# Side-chain changes at the interface of a minibinder and a pyridoxamine 5'-phosphate oxidase family protein

The starting design was a helical minibinder of 91 residues, modelled against a pyridoxamine 5'-phosphate oxidase family protein from Pseudomonadota. All structures and binding outcomes described here were computed, and none was measured.

Target sequence: MSQVESVQEVLQRLLASQRYAVLATDSAGQPYASLMAFVISDDLRQLTLMTERSTHKYANLRSNPRVALFIDNRENVGADTRDAVAVTALGEAEEVAGEEEVRLRSGYLSRHPYLESFAGSASCAVVRVRLSSYVVVRRFEEVLEWRPGD

Starting design: SALSEKQLKELADAMADAGVKNPDQFVKQFEDLAKHEFISKDAAKQIIKIVKDYVANPSEKTKEEAKEKLVEVFKKHLSSFQLLFLYGLYV

Co-folded model of the target and the binder:
Amino acid sequence: MSQVESVQEVLQRLLASQRYAVLATDSAGQPYASLMAFVISDDLRQLTLMTERSTHKYANLRSNPRVALFIDNRENVGADTRDAVAVTALGEAEEVAGEEEVRLRSGYLSRHPYLESFAGSASCAVVRVRLSSYVVVRRFEEVLEWRPGD
Amino acid sequence: SALSEKQLKELADAMADAGVKNPDQFVKQFEDLAKHEFISKDAAKQIIKIVKDYVANPSEKTKEEAKEKLVEVFKKHLSSFQLLFLYGLYV
Repeated sequence: MSQVESVQEVLQRLLASQRYAVLATDSAGQPYASLMAFVISDDLRQLTLMTERSTHKYANLRSNPRVALFIDNRENVGADTRDAVAVTALGEAEEVAGEEEVRLRSGYLSRHPYLESFAGSASCAVVRVRLSSYVVVRRFEEVLEWRPGD
Repeated sequence: SALSEKQLKELADAMADAGVKNPDQFVKQFEDLAKHEFISKDAAKQIIKIVKDYVANPSEKTKEEAKEKLVEVFKKHLSSFQLLFLYGLYV
């Protein structure tokens, strides 16, 4: 008997398979987009990013912590309308320190070992995004929504 | 290209600054990117050499020369995705 996949299962599979997201930040009312390597928590409630504190996106999220992330697995082929999954995730970003910073940095480097020198810099911040909603689009017209943190 | 001429110059400027701030870390970072095949070894070697030459003799003139050479490497050797990724790291 086939099993209907829940929205959480769809999200876990997509987010485990993808390494990069588009991060949207607010630059004084102007949307700004950045390509970011990320790590998602097992419960889908937190996402980890790393950035130099000198970047535009860091200044933006310090000024307004509300952010969006867009992640998909499209291949830019015709079958995408059937096979691709895309997600918009909304949340609030906060730089972390102390024990949480060490743990999140370790997980990030495990996922992205090619960024070891970058992520090891004292000037590089660990940013946690607490996610409040997901909207998933797949299979041409199917739209799913999940609010993990009400 | 995914980056405008202005954005390519912004990236080059930020990378030159990163090289001055911590030259050994800059070199290691680009060696790691090449080791994991994120960029070609040739592109990494050229980027490293340009920035090391600038760091060895820093001035307004040598910075502008380094930026121009970096933009040429970006246009000739890096894909749009690689440029967007580097732009996100530095800018």

The binder met the target mainly through two helices. On helix 2, Q25 and D32 formed hydrogen bonds with target S117, K28 rested against that serine, Q29 bonded to the backbone of target F118, and H36 lay against target Y114. Helix 5 supplied hydrophobic contacts, with F81 against target Y20 and L35, F85 against Y20 and L115, and L89 against L115 and F118. The backbones of binder G88 and V91 bonded to target K57 and H56, respectively.

Each candidate was made from the working design, the best ranked at that point, and compared with it. All swaps were in the binder.

## 1. Q25L, F81L and Y87V

Q25 bonded to the backbone of target S117, F81 lay against target Y20 and L35, and Y87 grazed target Y32. Together, the three swaps were predicted to be tolerated, but were not kept. L25 touched S117 without bonding, L81 reached only L35, and V87 grazed K57. Binder Q29 lost its bond to target F118, while binder Y90 settled against that ring, perhaps offsetting the losses.

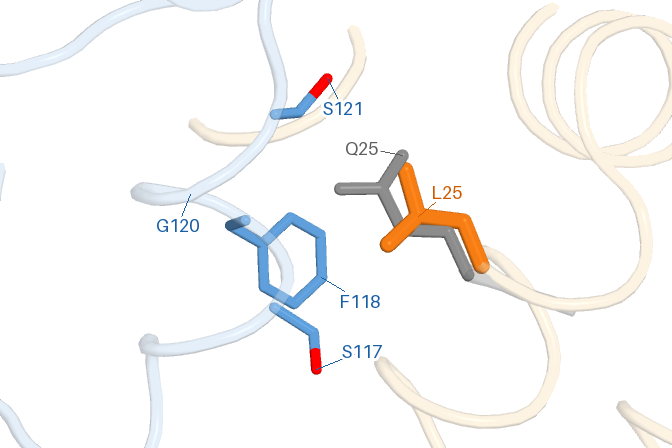
Q25L near target S117, F118 and S121, with the old side chain gray, the new one orange and target residues blue. Dashes in these pictures mark polar contacts in a single prediction; the text counts only contacts that most of the models share.

## 2. K21R

K21, on helix 1, made only glancing contact with target S123. With arginine in its place, the candidate ranked about level with the working design and was set aside. R21 brushed target S54, so a similar charge remained in a similarly peripheral role. Elsewhere, binder D32 gained a bond to the target S117 backbone and binder F85 reached target Y114, without evident benefit.

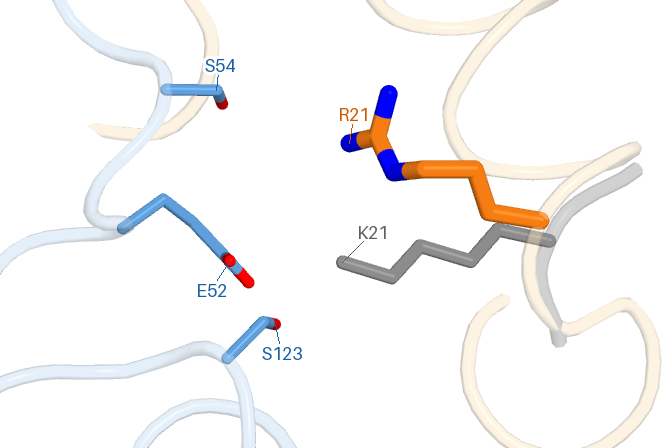
K21R beside target E52, S54 and S123.

## 3. L89R

L89, on helix 5, nestled against target L115 and F118. Arginine here was predicted to be severely damaging. The candidate could not be placed reliably on the target, leaving no new contacts to interpret. A long, charged side chain was probably a poor match for these nonpolar neighbours.

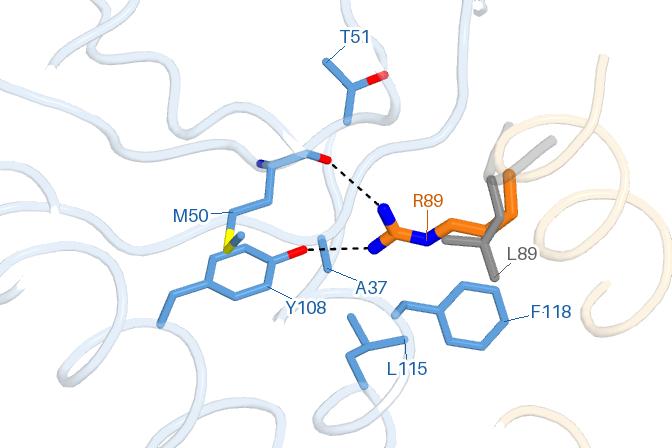
L89R among target A37, M50, Y108, L115 and F118.

## 4. F38D

F38, in the loop after helix 2, only skimmed target Y20. The aspartate candidate ranked far worse, and its binding arrangement was uncertain. So faint a contact does not explain the size of the loss. The ring may have supported the binder's own structure, or a negative charge may have been unwelcome beside the hydrophobic interface.

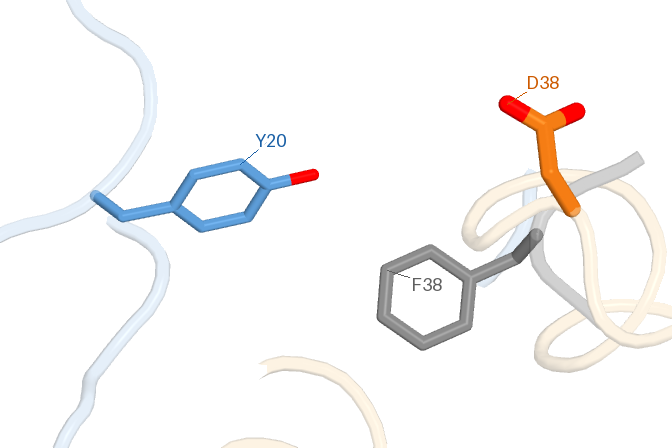
F38D near target Y20, with the variant laid onto the earlier design's pose.

## 5. Q29T

Q29, on helix 2, bonded to the backbone of target F118. Threonine was predicted to be advantageous, and this candidate became the working design. T29 kept the bond and also lay against F118. Binder Q25 gained a bond to the F118 backbone while losing its packing with S117, D32 gained one to the S117 backbone, and L33 met target Y114. A shorter side chain offering both a hydroxyl and a methyl group may have let the helix sit more snugly.

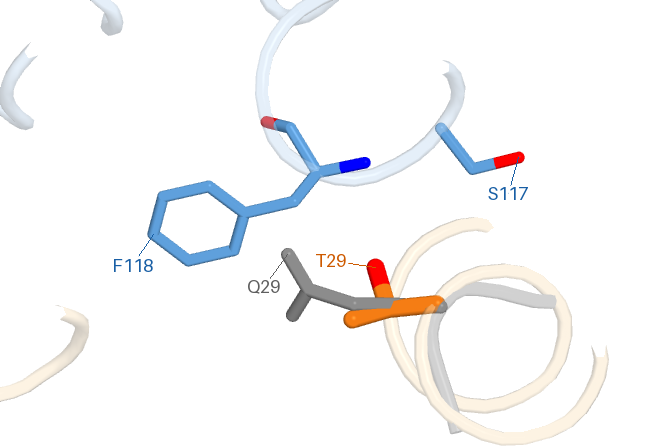
Q29T beside target S117 and F118.

## 6. K21R with T29 in place

K21 still just reached target S123 when arginine was tried again. The ranking was essentially unchanged, and lysine stayed. R21 came within light contact of target E52 and S54, but formed no salt bridge. Mere proximity to an opposite charge was apparently insufficient.

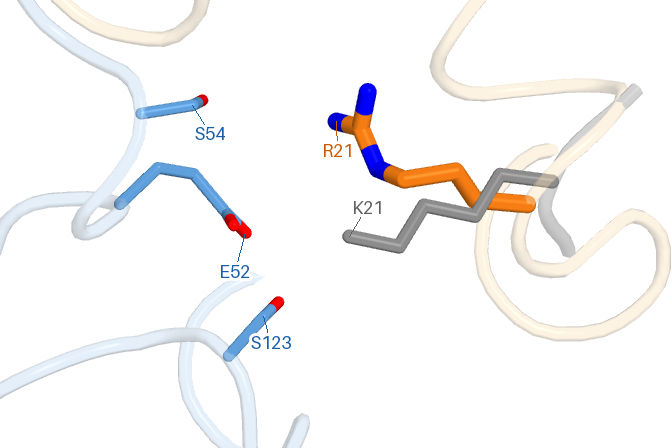
K21R near target E52, S54 and S123.

## 7. K28R, D32P and L33Q

On helix 2, K28 grazed target S117, D32 bonded to that serine's side chain and backbone, and L33 rested on target Y114. The combination was predicted to be highly damaging, and no dependable model of the complex emerged. Proline cannot reproduce the aspartate's bonds and tends to disrupt helices, while glutamine makes a hydrophobic contact more polar. Either could have contributed, but no swap was tested separately.

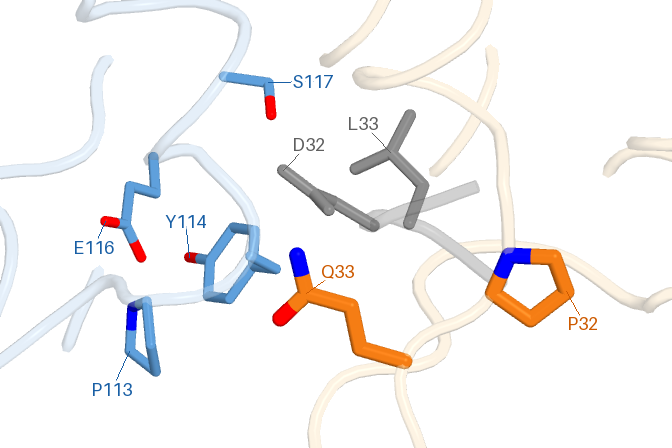
D32P and L33Q near target P113, Y114, E116 and S117, with the variant laid onto the earlier design's pose.

## 8. Y90I

In the working design, Y90 at the end of helix 5 lay against target F118. Isoleucine ranked worse. I90 merely brushed target T55, while binder T29 lost its hold on F118 and binder L33 left Y114. The tyrosine may therefore have helped to seat helix 2 as well as covering F118 itself.

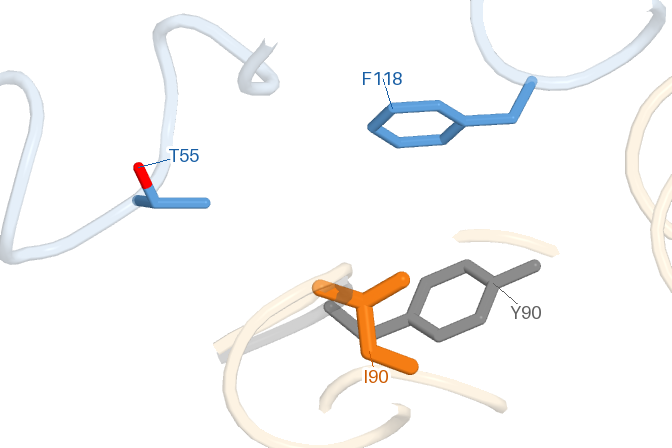
Y90I with target T55 and F118.

## 9. L89D

This swap returned to the leucine lying against target L115 and F118. Aspartate ranked far worse, with no trustworthy placement of the binder. Since a long positive residue and a short negative one had both fared badly, the likeliest requirement here was hydrophobic packing.

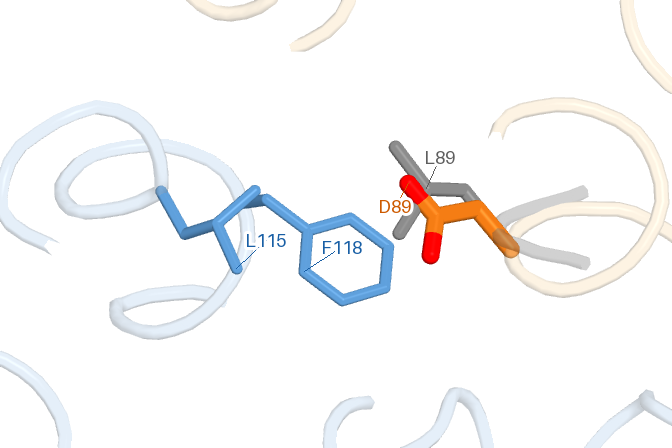
L89D beside target L115 and F118.

## 10. Q25N

Q25 now bonded to the backbones of target S117 and F118 and touched S121. Shortening it to asparagine was predicted to be advantageous, and the swap joined T29 in the working design. N25 retained only the bond to S117, so the contacts do not explain the gain. Possibly the shorter amide made that bond at a lower cost in flexibility.

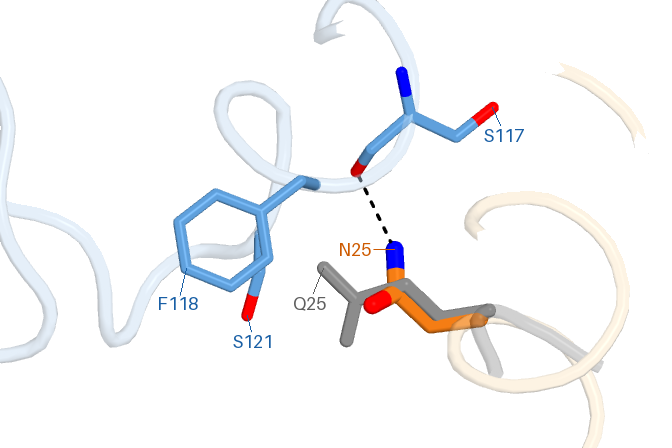
Q25N alongside target S117, F118 and S121.

## 11. K28G

K28 had only marginal contact with target S117. Removing its side chain was predicted to be tolerated, although the swap was not carried forward. G28 bonded to S117 through its backbone. The lysine probably contributed little, or the new bond balanced glycine's usual cost to a helix.

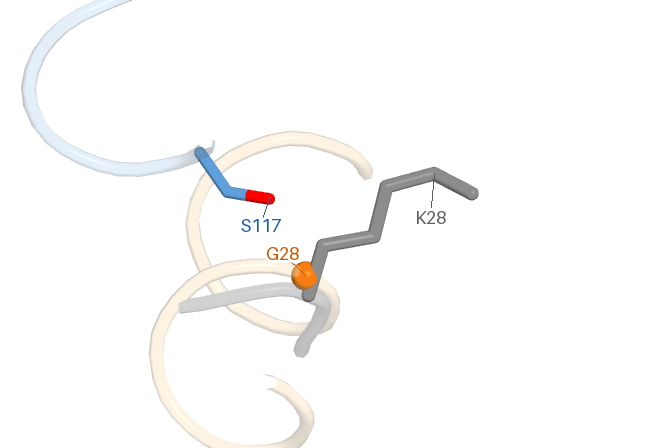
K28G next to target S117.

## 12. F85I, Y90F and V91I

F85 spanned target Y20, Y114 and L115, Y90 lay against target F118, and V91 shared a backbone bond with target H56. This set was predicted to be damaging. I85 touched Y20 and L35 but left Y114 and L115, F90 only grazed T55 and F118, and I91 preserved the backbone bond. Reduced aromatic packing was a plausible cause, though it could not be assigned to one swap.

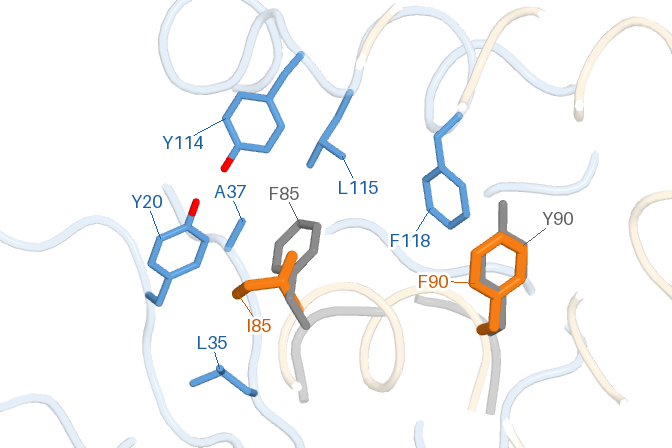
F85I and Y90F among target Y20, L35, Y114, L115 and F118.

## 13. D13S

D13, on helix 1, had no persistent contact with the target. Serine made no appreciable difference to the ranking and was not adopted. S13 likewise stayed clear of the target, which probably explains the neutral result.

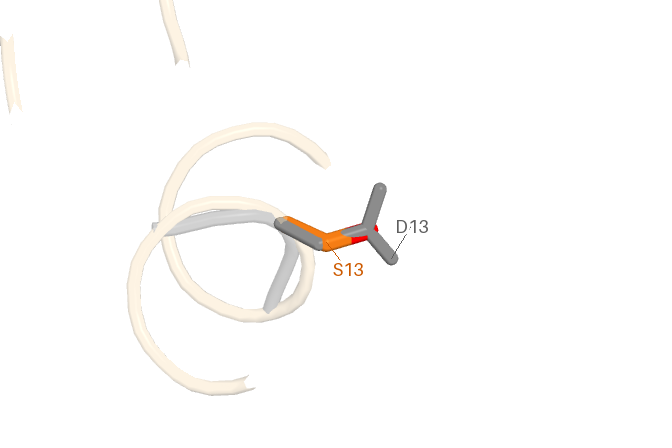
D13S, with no target residue close enough to be drawn.

## 14. K21R, N22D and F38M

K21 grazed target S123, the loop residue N22 made no lasting target contact, and F38 brushed target Y20 and Y114. The candidate ranked better, and all three swaps entered the working design. R21 now formed a salt bridge with target E52, D22 remained off the interface, and M38 settled against Y114, although binder F85 lost contact with target L115.

Unlike aspartate, methionine kept position 38 hydrophobic, and its flexibility may have suited Y114. The salt bridge may also have helped, but K21R alone had twice been neutral, so the gain could be credited only to the combination.

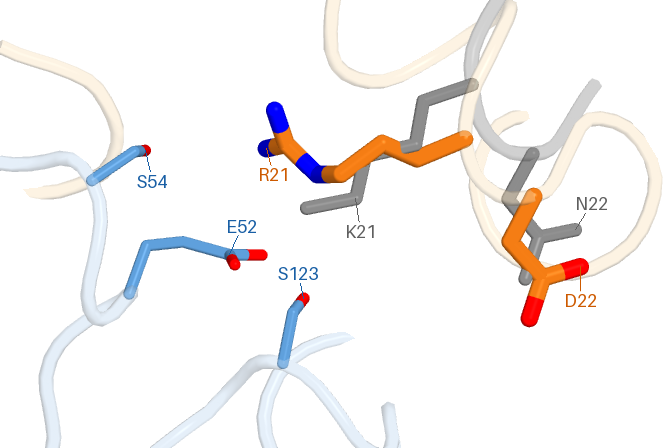
K21R and N22D near target E52, S54 and S123.

## 15. H36Y, I50V and H77Y

H36 lay against target P113 and Y114, whereas I50 on helix 3 and H77 on helix 4 had no regular target contact. These swaps were predicted to be tolerated, and the working design stayed as it was. Y36 covered the same residues, and V50 and Y77 remained uninvolved. Either ring seemed able to serve at position 36.

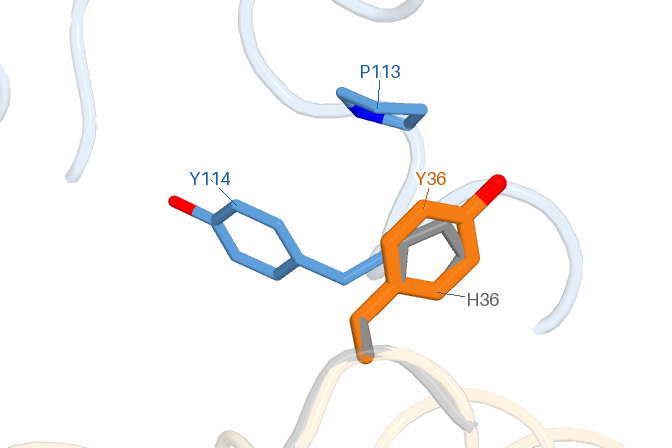
H36Y against target P113 and Y114.

## 16. M38F, F81R and V91H

M38 rested on target Y114, F81 covered target Y20 and L35, and V91 bonded to the target H56 backbone. The resulting candidate ranked worse. Several contacts were nevertheless gained: F38 met both Y20 and Y114, binder F85 regained target L115, and H91 added packing with H56 and hydrogen bonds to Y32 and H56. R81, however, no longer engaged the target. Losing that hydrophobic contact may have outweighed the additions, although the swaps were not separated.

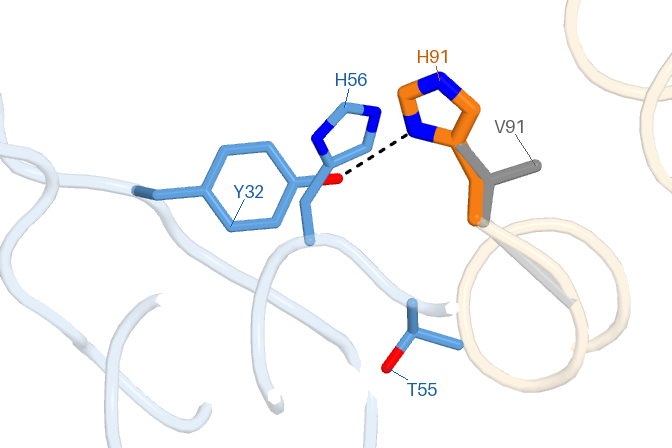
V91H beside target Y32, T55 and H56.

## 17. L84D, F85Y and Y87R

On helix 5, L84 skimmed target L35, F85 lay against target Y20 and Y114, and Y87 grazed target Y32. The prediction for this combination was damaging. D84 still only skimmed L35, Y85 kept Y20 but lost Y114, and R87 brushed Y32 and K57. Binder E10 gained a bond to target H56. Added polarity along a largely hydrophobic face may have been responsible, with the individual contributions unresolved.

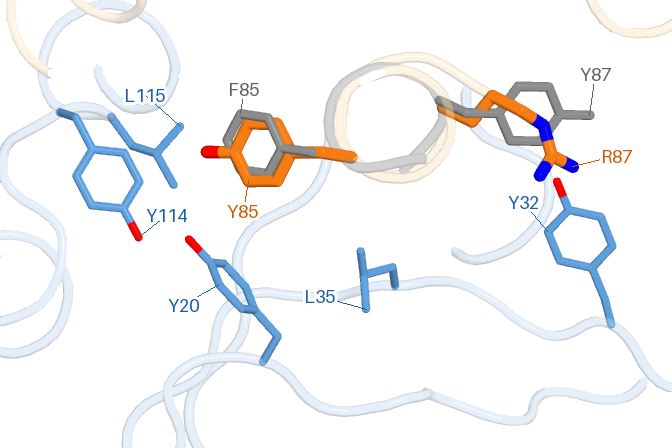
F85Y and Y87R among target Y20, Y32, L35, Y114 and L115.

## The final design

The best design was candidate 14, carrying K21R, N22D, Q25N, Q29T and F38M. It ranked far better than the starting design, and its interface was predicted with confidence.

Final design: SALSEKQLKELADAMADAGVRDPDNFVKTFEDLAKHEMISKDAAKQIIKIVKDYVANPSEKTKEEAKEKLVEVFKKHLSSFQLLFLYGLYV

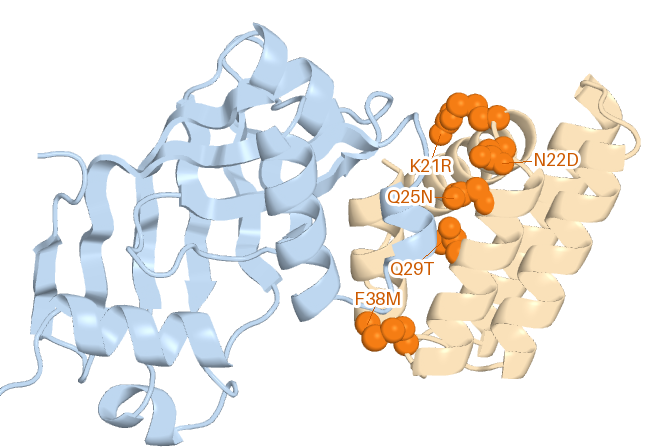
The final complex, with the target pale blue, the binder pale orange and the side chains that differ from the start shown as orange spheres.

## What the predictions favor against this target

The predictions favor hydrophobic cover for target Y20, L35, Y114, L115 and F118. The clearest single-swap evidence supported binder L89 against L115 and F118, and Y90 against F118. Grouped swaps suggested keeping phenylalanine at 85 and a nonpolar residue at 81. Binder L33, a ring at 36 and methionine at 38 completed the cover of Y114.

Along target S117 and F118, the predictions favor short polar side chains that can bond to the backbone. Binder N25 and T29 each ranked better than glutamine, and D32 also held S117. At the edges, binder R21 paired with target E52, though it showed no benefit alone, while positions 88 and 91 bonded to target K57 and H56 through their backbones.

The swaps to avoid are a charge at 89, aspartate at 38 and isoleucine at 90. On less direct evidence, so are proline within helix 2 and added polarity at 33, 81, 84 or 85. Extra contacts alone did not reliably improve the ranking, and the predictions favor keeping the hydrophobic contacts while fitting short polar groups around them.